A leucine sits in the middle of a helix on the target, its hydrophobic side chain flanked by two arginines and a glutamate. The target is a methylated-DNA-[protein]-cysteine S-methyltransferase DNA binding domain-containing protein from Beutenbergiaceae, and its partner is a helical minibinder of 63 residues.

Target sequence: MSNPRPRGPAVAEAVAAFIECTLDLAAEIPPGRVSTYGRIALEARVRCGRGSARGVGRVMATRGDEIPWWRVVTASGAPAERVGDRALALLREEGTPLVGGRVDLTAALHTFDLGTVVPDDGAADDTADDDIDERERTHA

Starting binder: PLTAEDRRYLAENGLEYDYPRQVATRYYRATGSRRLTRRLFRDFLGDDRGDALFDDFEADLAQ

Predicted complex (target, then binder):
Amino acid sequence: MSNPRPRGPAVAEAVAAFIECTLDLAAEIPPGRVSTYGRIALEARVRCGRGSARGVGRVMATRGDEIPWWRVVTASGAPAERVGDRALALLREEGTPLVGGRVDLTAALHTFDLGTVVPDDGAADDTADDDIDERERTHA
Amino acid sequence: PLTAEDRRYLAENGLEYDYPRQVATRYYRATGSRRLTRRLFRDFLGDDRGDALFDDFEADLAQ
């Protein structure tokens, strides 16, 4: 029937999907390129319906050793502070454009391919609003 | 519409003004849904900034 009470399994599945999506996105960044926590978060929203920069940061902190973690940097192009020297050494070895001890984001930002879009399979309540919006505005 | 403050917020979070619009364009083309695209912006940026960015995005689609 209704299941508003047992939401734990659905939330756990969504969190697991976000973690996997974040790891996949980070793994897609090729040598010499980088992305930011915010950009990965937005791409995860598209691919799996959930994403925040804070959430990406948590995944990087707990699972970063599974992916090329040094290719994920802050909005300023700086690596995470705790591992900055190691990250810069790895980025330099890969030929990543650097300026003043930071990644030159203008030159180095990776563009992700069109990913899987999470379908809206639970609430099909107003697709018609999107389709008839112009007609109602014109004739109302 | 996006304010200068909104643009600074996006840049501070690694999201230059055009990146969220590029993602939203891909998302809208895949879903065909203005409603879902607005929700993407709102969920990611909050209601006010999300609506401002969505209004700019939708105006571009109409042209």

All structures here are computed, so every effect on binding is a prediction rather than a measurement. Residues belong to the binder unless marked as the target's.

At the start, Tyr19, Val23 and Phe44 surround that leucine, target Leu42. Nearby, Glu16, Arg26 and Asp43 form salt bridges with target Arg39, Glu43 and Arg45, respectively. Each trial alters the running best, initially this design, and its changes are discarded unless stated otherwise.

In trial 1, the G14S and E58M changes are predicted to hurt binding. Loop residue Gly14 has a backbone hydrogen bond to target Arg39, whereas serine lies against target Thr36 and Ala75 in a shifted pose. Leu15 also loses that arginine. Position 58 makes no steady contact either way.

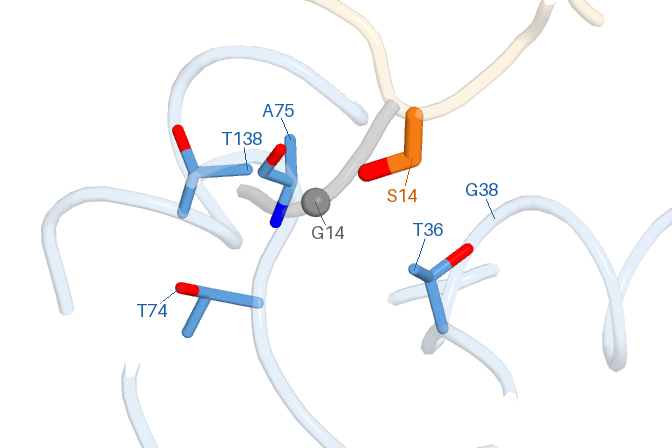
G14S near target Thr36, Gly38 and Ala75, with the old residue gray, the new one orange and the target's residues blue. These views use one predicted model apiece and draw its polar contacts as dashes; the text follows the consensus of the predictions, so the two can differ.

In trial 2, G14P with L15N greatly weakens predicted binding. Both original loop residues touch target Arg39, but the variant cannot be placed reliably. Proline may distort the loop, and asparagine gives up hydrophobic surface.

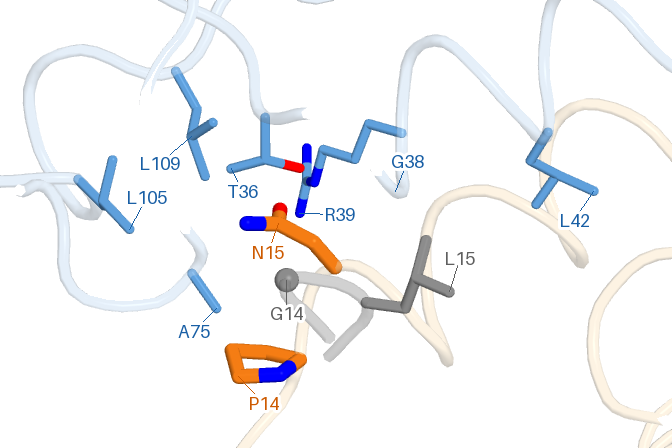
G14P and L15N overlaid on the earlier pose, near target Gly38, Arg39 and Leu42.

Given Y19F and R26A in trial 3, the model would expect diminished binding. These helix 2 positions still touch target Leu42 and Leu114, respectively, but both polar links to target Glu43 disappear. The pose shifts and the loop loses its bonds to target Arg39, suggesting that packing alone is a poor substitute.

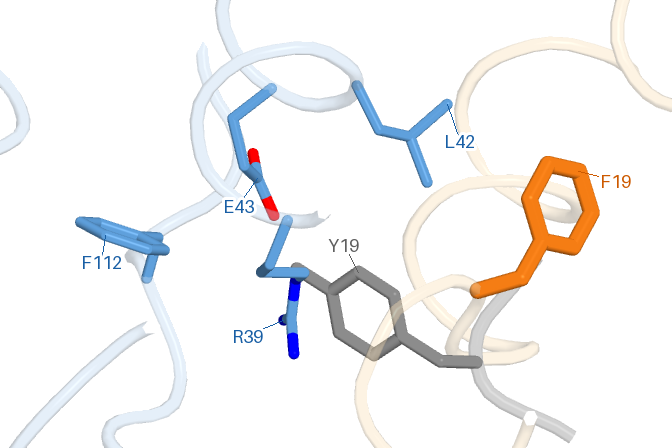
Y19F beside target Arg39, Leu42 and Glu43.

After Y9F and Y19D in trial 4, predicted binding deteriorates sharply, and no dependable pose emerges. Tyr9 has no steady contact to lose. Aspartate at 19 removes an interface ring and would bring negative charge toward target Glu43, a plausible liability.

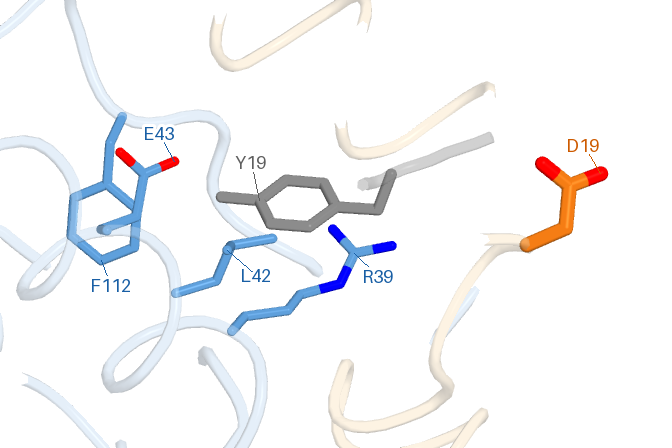
Y19D overlaid on the earlier pose, beside target Arg39, Leu42 and Glu43.

The R35N and F44M changes of trial 5 are expected to hurt binding. In helix 3, Asn35 gives up a salt bridge to target Asp126. Where Phe44 covers target Ala41, Leu42 and Arg45, methionine reaches only the leucine. Either loss could matter.

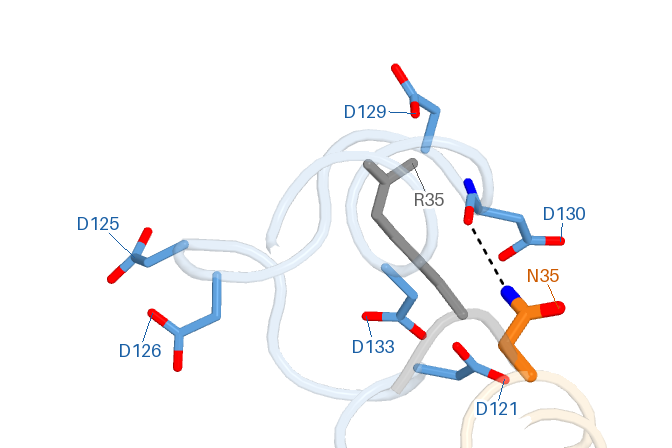
R35N near target Asp125, Asp126 and Asp130.

In trial 6, E16K with D43G severely weakens modelled binding, leaving the binder's position uncertain. The acidic partners of target Arg39 and Arg45 both vanish. Lysine may also repel the first arginine, and glycine may loosen helix 3.

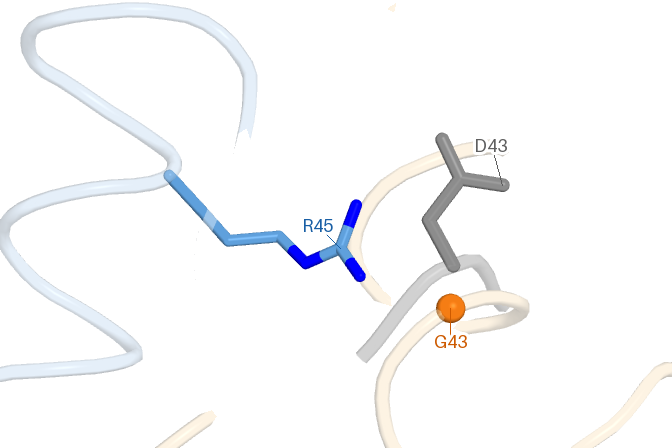
D43G overlaid on the earlier pose, beside target Arg45.

Given R26H and T31I in trial 7, the model would expect greatly diminished binding, and it finds no convincing pose. Histidine, shorter and mostly uncharged, probably cannot replace Arg26 against target Glu43 and Leu114. Thr31 only grazes target Val117, though its replacement may contribute.

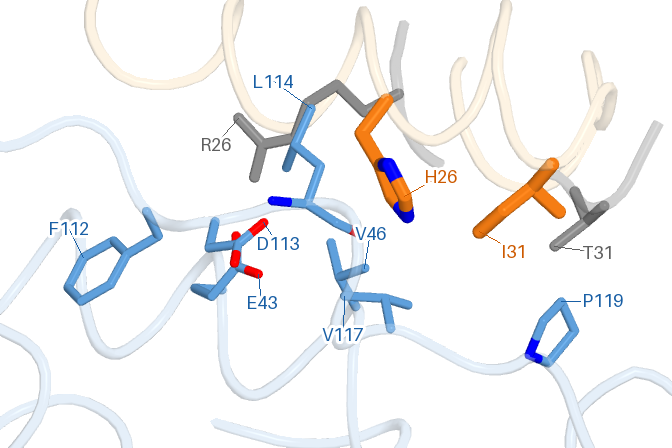
R26H and T31I near target Glu43, Leu114 and Val117.

After N13D and R35F in trial 8, computed binding deteriorates. In a shifted pose, Asp13 turns glancing contacts into hydrogen bonds with the backbone of target Tyr37, Gly38 and Ala75. Phe35, however, loses the salt bridge to target Asp126. New hydrogen bonds in one place do not guarantee a net gain.

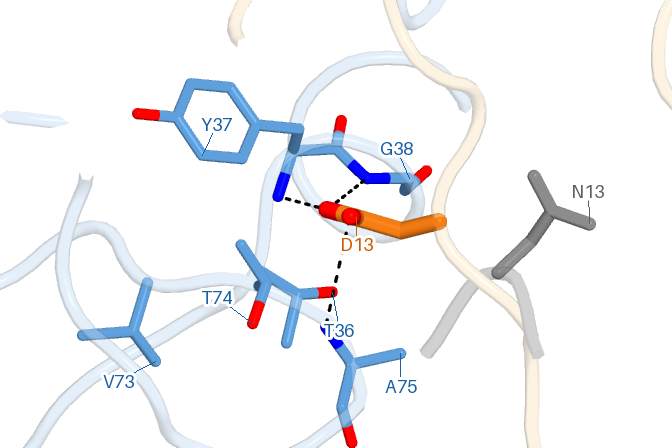
N13D among target Thr36, Tyr37, Gly38 and Ala75.

The P20F and E58M changes of trial 9 are predicted to help binding greatly. Pro20 in helix 2 hardly reaches target Leu42, whereas phenylalanine rests against it, plausibly burying more hydrophobic surface. Met58 makes no steady contact, although neither change is tested alone. Asn13 gains a backbone hydrogen bond to target Gly38 and contact with target Ala53, and Val23 meets target Val46, while Gly14 releases target Arg39. Both changes enter the running best.

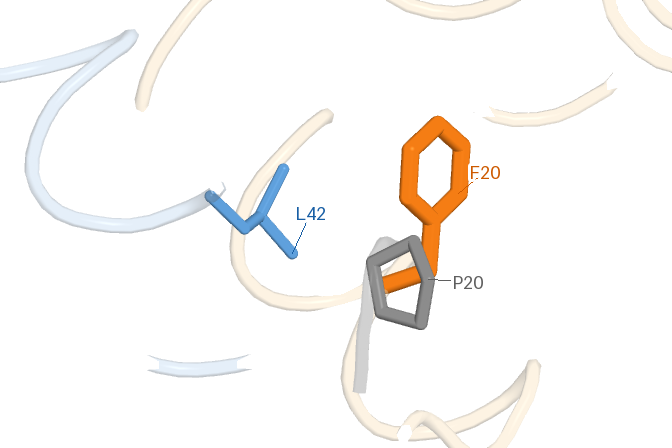
P20F beside target Leu42.

In trial 10, L15I with R38K weakens predicted binding. Isoleucine touches target Gly38, Arg39 and Leu42 just as leucine does, and position 38 stays out of steady contact. Asn13 slips off target Ala53, but the contacts otherwise explain little.

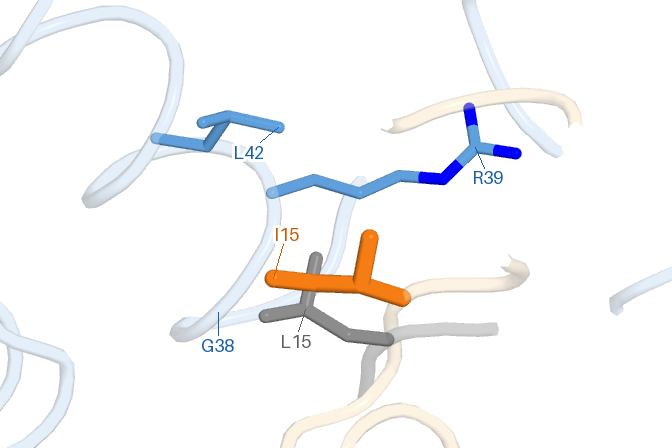
L15I beside target Gly38, Arg39 and Leu42.

Given E12R and R35K in trial 11, the model would expect improved binding. Position 12 merely brushes target Ala75 before and after, and Lys35 drops the contact that Arg35 now makes with target Asp130. The pose shifts and Asn13 gains a backbone hydrogen bond to target Thr36, so the benefit may be indirect. Both changes are carried forward.

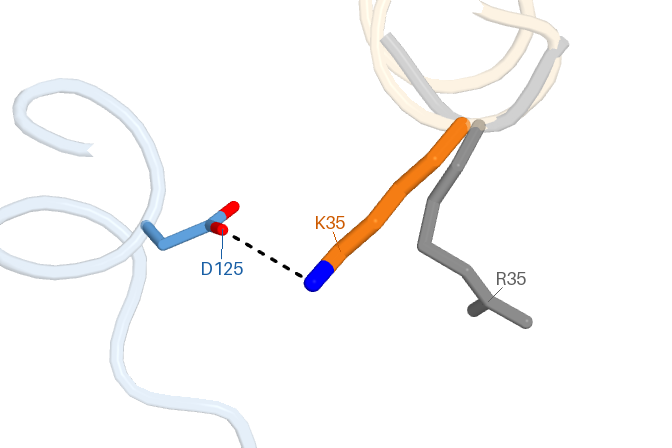
R35K near target Asp125, with the old binder overlaid on the new pose.

After Y19R and D48R in trial 12, predicted binding deteriorates sharply. Arg19 touches target Arg39 and Leu109 but abandons target Leu42 and the hydrogen bond to target Glu43. Position 48 has no steady partner. The binder shifts, undoing the Asn13 contacts and bringing Asp43 near the like charge of target Asp120.

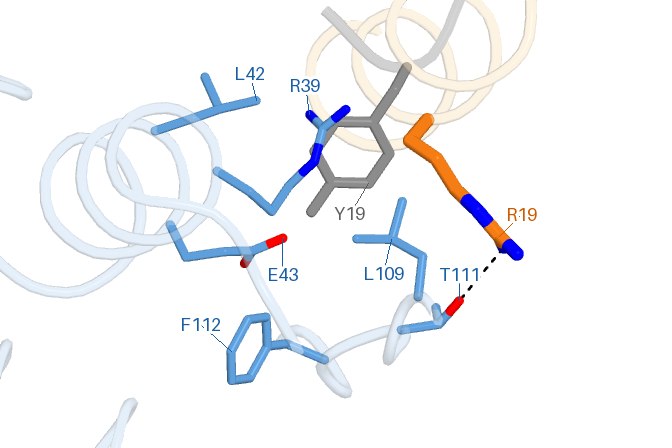
Y19R among target Arg39, Leu42, Glu43 and Leu109.

The Y19D and D43S changes of trial 13 are expected to hurt binding badly. Asp19 keeps none of tyrosine's contacts and only skims target Leu109. Ser43 offers target Arg45 a hydrogen bond in place of a salt bridge, probably a poorer match for its charge.

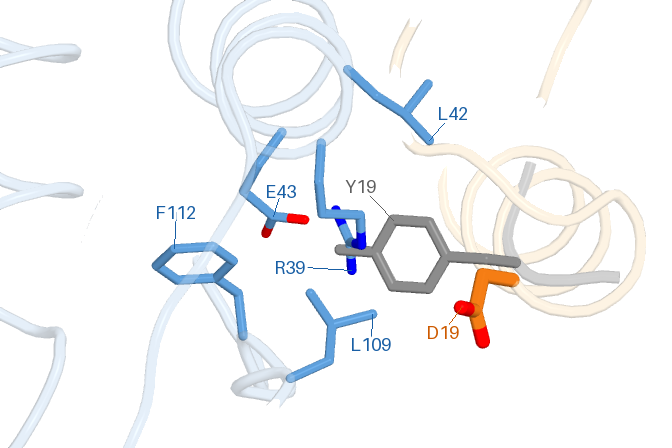
Y19D near target Leu42, Glu43 and Leu109.

In trial 14, D43E with D47S improves predicted binding. The binder's new Glu43 preserves the salt bridge to target Arg45, and its extra methylene may let helix 3 settle more comfortably. Ser47 sheds a faint contact between Asp47 and the similarly charged target Glu136. Glu16 regains its bridge to target Arg39, and Leu40 reaches target Val46. This variant becomes the running best.

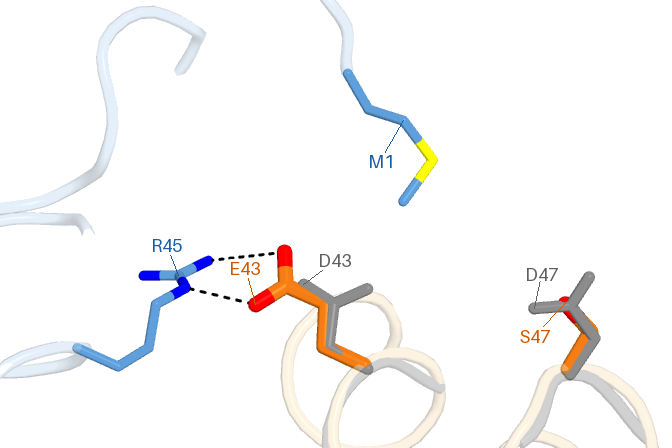
D43E and D47S with target Arg45, the old binder overlaid on the new pose.

Given E16F and F20I in trial 15, the model would expect diminished binding. Phe16 lies against target Gly38 and Arg39 but cannot form a salt bridge, while the smaller Ile20 still touches target Leu42. The pose moves, and Asn13 and Gly14 lose their backbone hydrogen bonds.

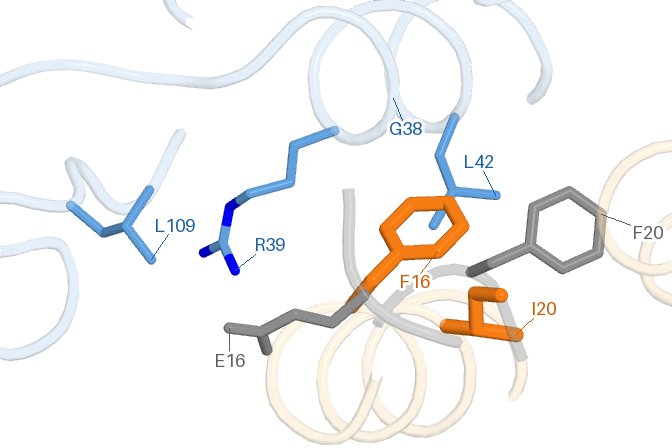
E16F and F20I beside target Gly38, Arg39 and Leu42.

After L40E and E43R in trial 16, computed binding deteriorates greatly. Glu40 trades leucine's packing against target Leu42, Arg45 and Val46 for a salt bridge to that arginine, while Arg43 loses the existing bridge. Relocating the acid apparently cannot repay the lost hydrophobic contact and added positive charge.

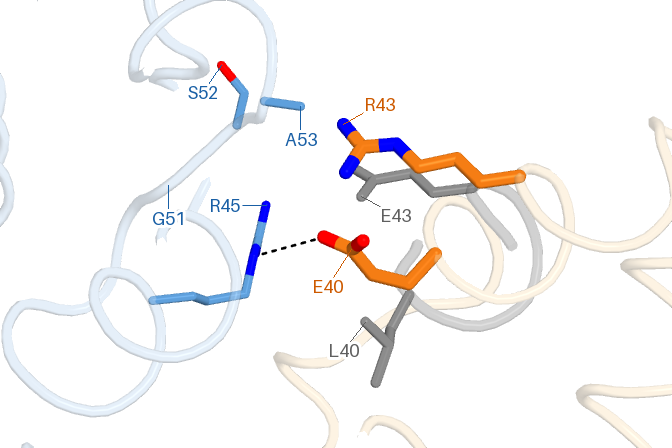
L40E and E43R near target Arg45 and Ser52, with the old binder overlaid on the new pose.

The G14A and R38M changes of trial 17 are predicted to hurt binding. Ala14 loses glycine's backbone hydrogen bond to target Thr36, and Asn13 parts from target Gly38 and Ala53. Position 38 again lacks a steady partner. The loop may need a shape that glycine adopts most easily, consistent with the serine and proline variants.

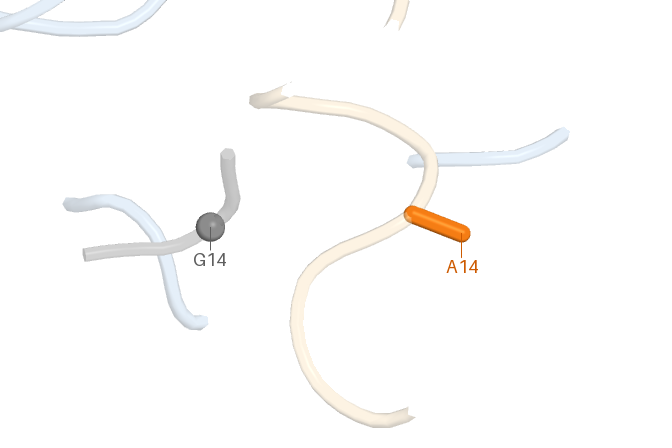
G14A, with the old binder overlaid on the new pose.

In trial 18, S33T with R34K greatly weakens modelled binding. Thr33, in the loop before helix 3, loses serine's hydrogen bond to target Asp126, and position 34 swaps one marginal contact for another. The pose shifts and the backbone bonds of Asn13 and Gly14 break, suggesting that even conservative changes can disturb distant contacts.

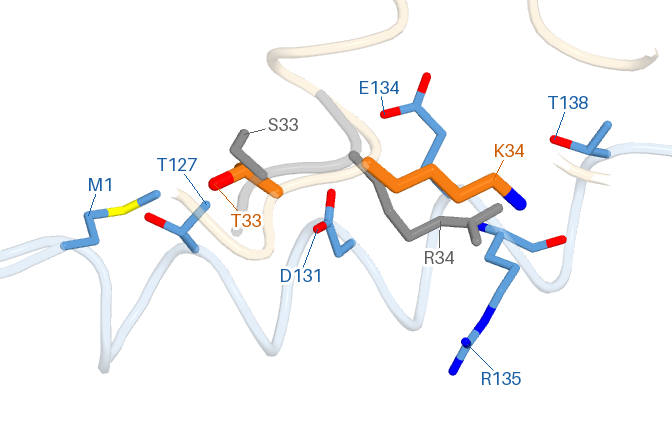
S33T and R34K near target Thr127 and Thr138, with the old binder overlaid on the new pose.

The overall best comes from trial 14 and carries E12R, P20F, R35K, D43E, D47S and E58M. It is predicted to bind far better than the start, with a confidently modelled interface.

Final binder: PLTAEDRRYLARNGLEYDYFRQVATRYYRATGSRKLTRRLFREFLGSDRGDALFDDFMADLAQ

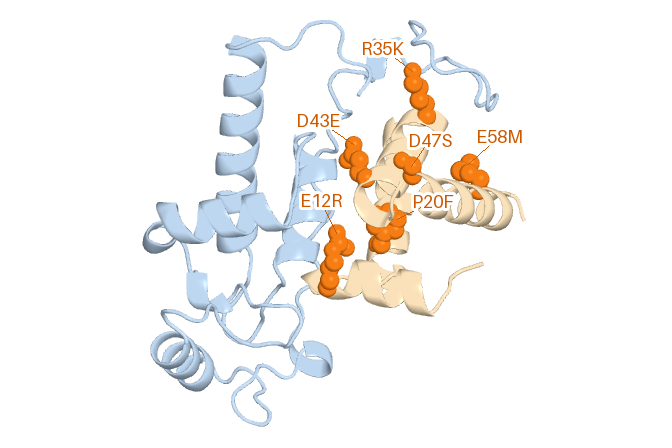
The final complex, with the target pale blue, the binder pale orange and side chains that differ from the start as orange spheres.

The predictions favor a hydrophobic cover for target Leu42 and Val46, built from aromatic rings at binder positions 19, 20, 27 and 44 and aliphatic side chains at 15, 23 and 40. Tyrosine appears to suit position 19 because it both packs and donates a hydrogen bond to target Glu43. Around this core they favor complementary charges: an acid at 16 for target Arg39, arginine at 26 for target Glu43, and glutamate at 43 for target Arg45. At the edges, Asn13 and Gly14 supply backbone bonds to target Gly38 and Thr36, while Ser33 and a basic residue at 35 meet target Asp126.

Because the changes come in pairs, these individual preferences remain inferences. Together, the predictions argue against putting charge at 19 or 40, removing or reversing the surrounding salt bridges, and enlarging the small loop residues Gly14 and Ser33.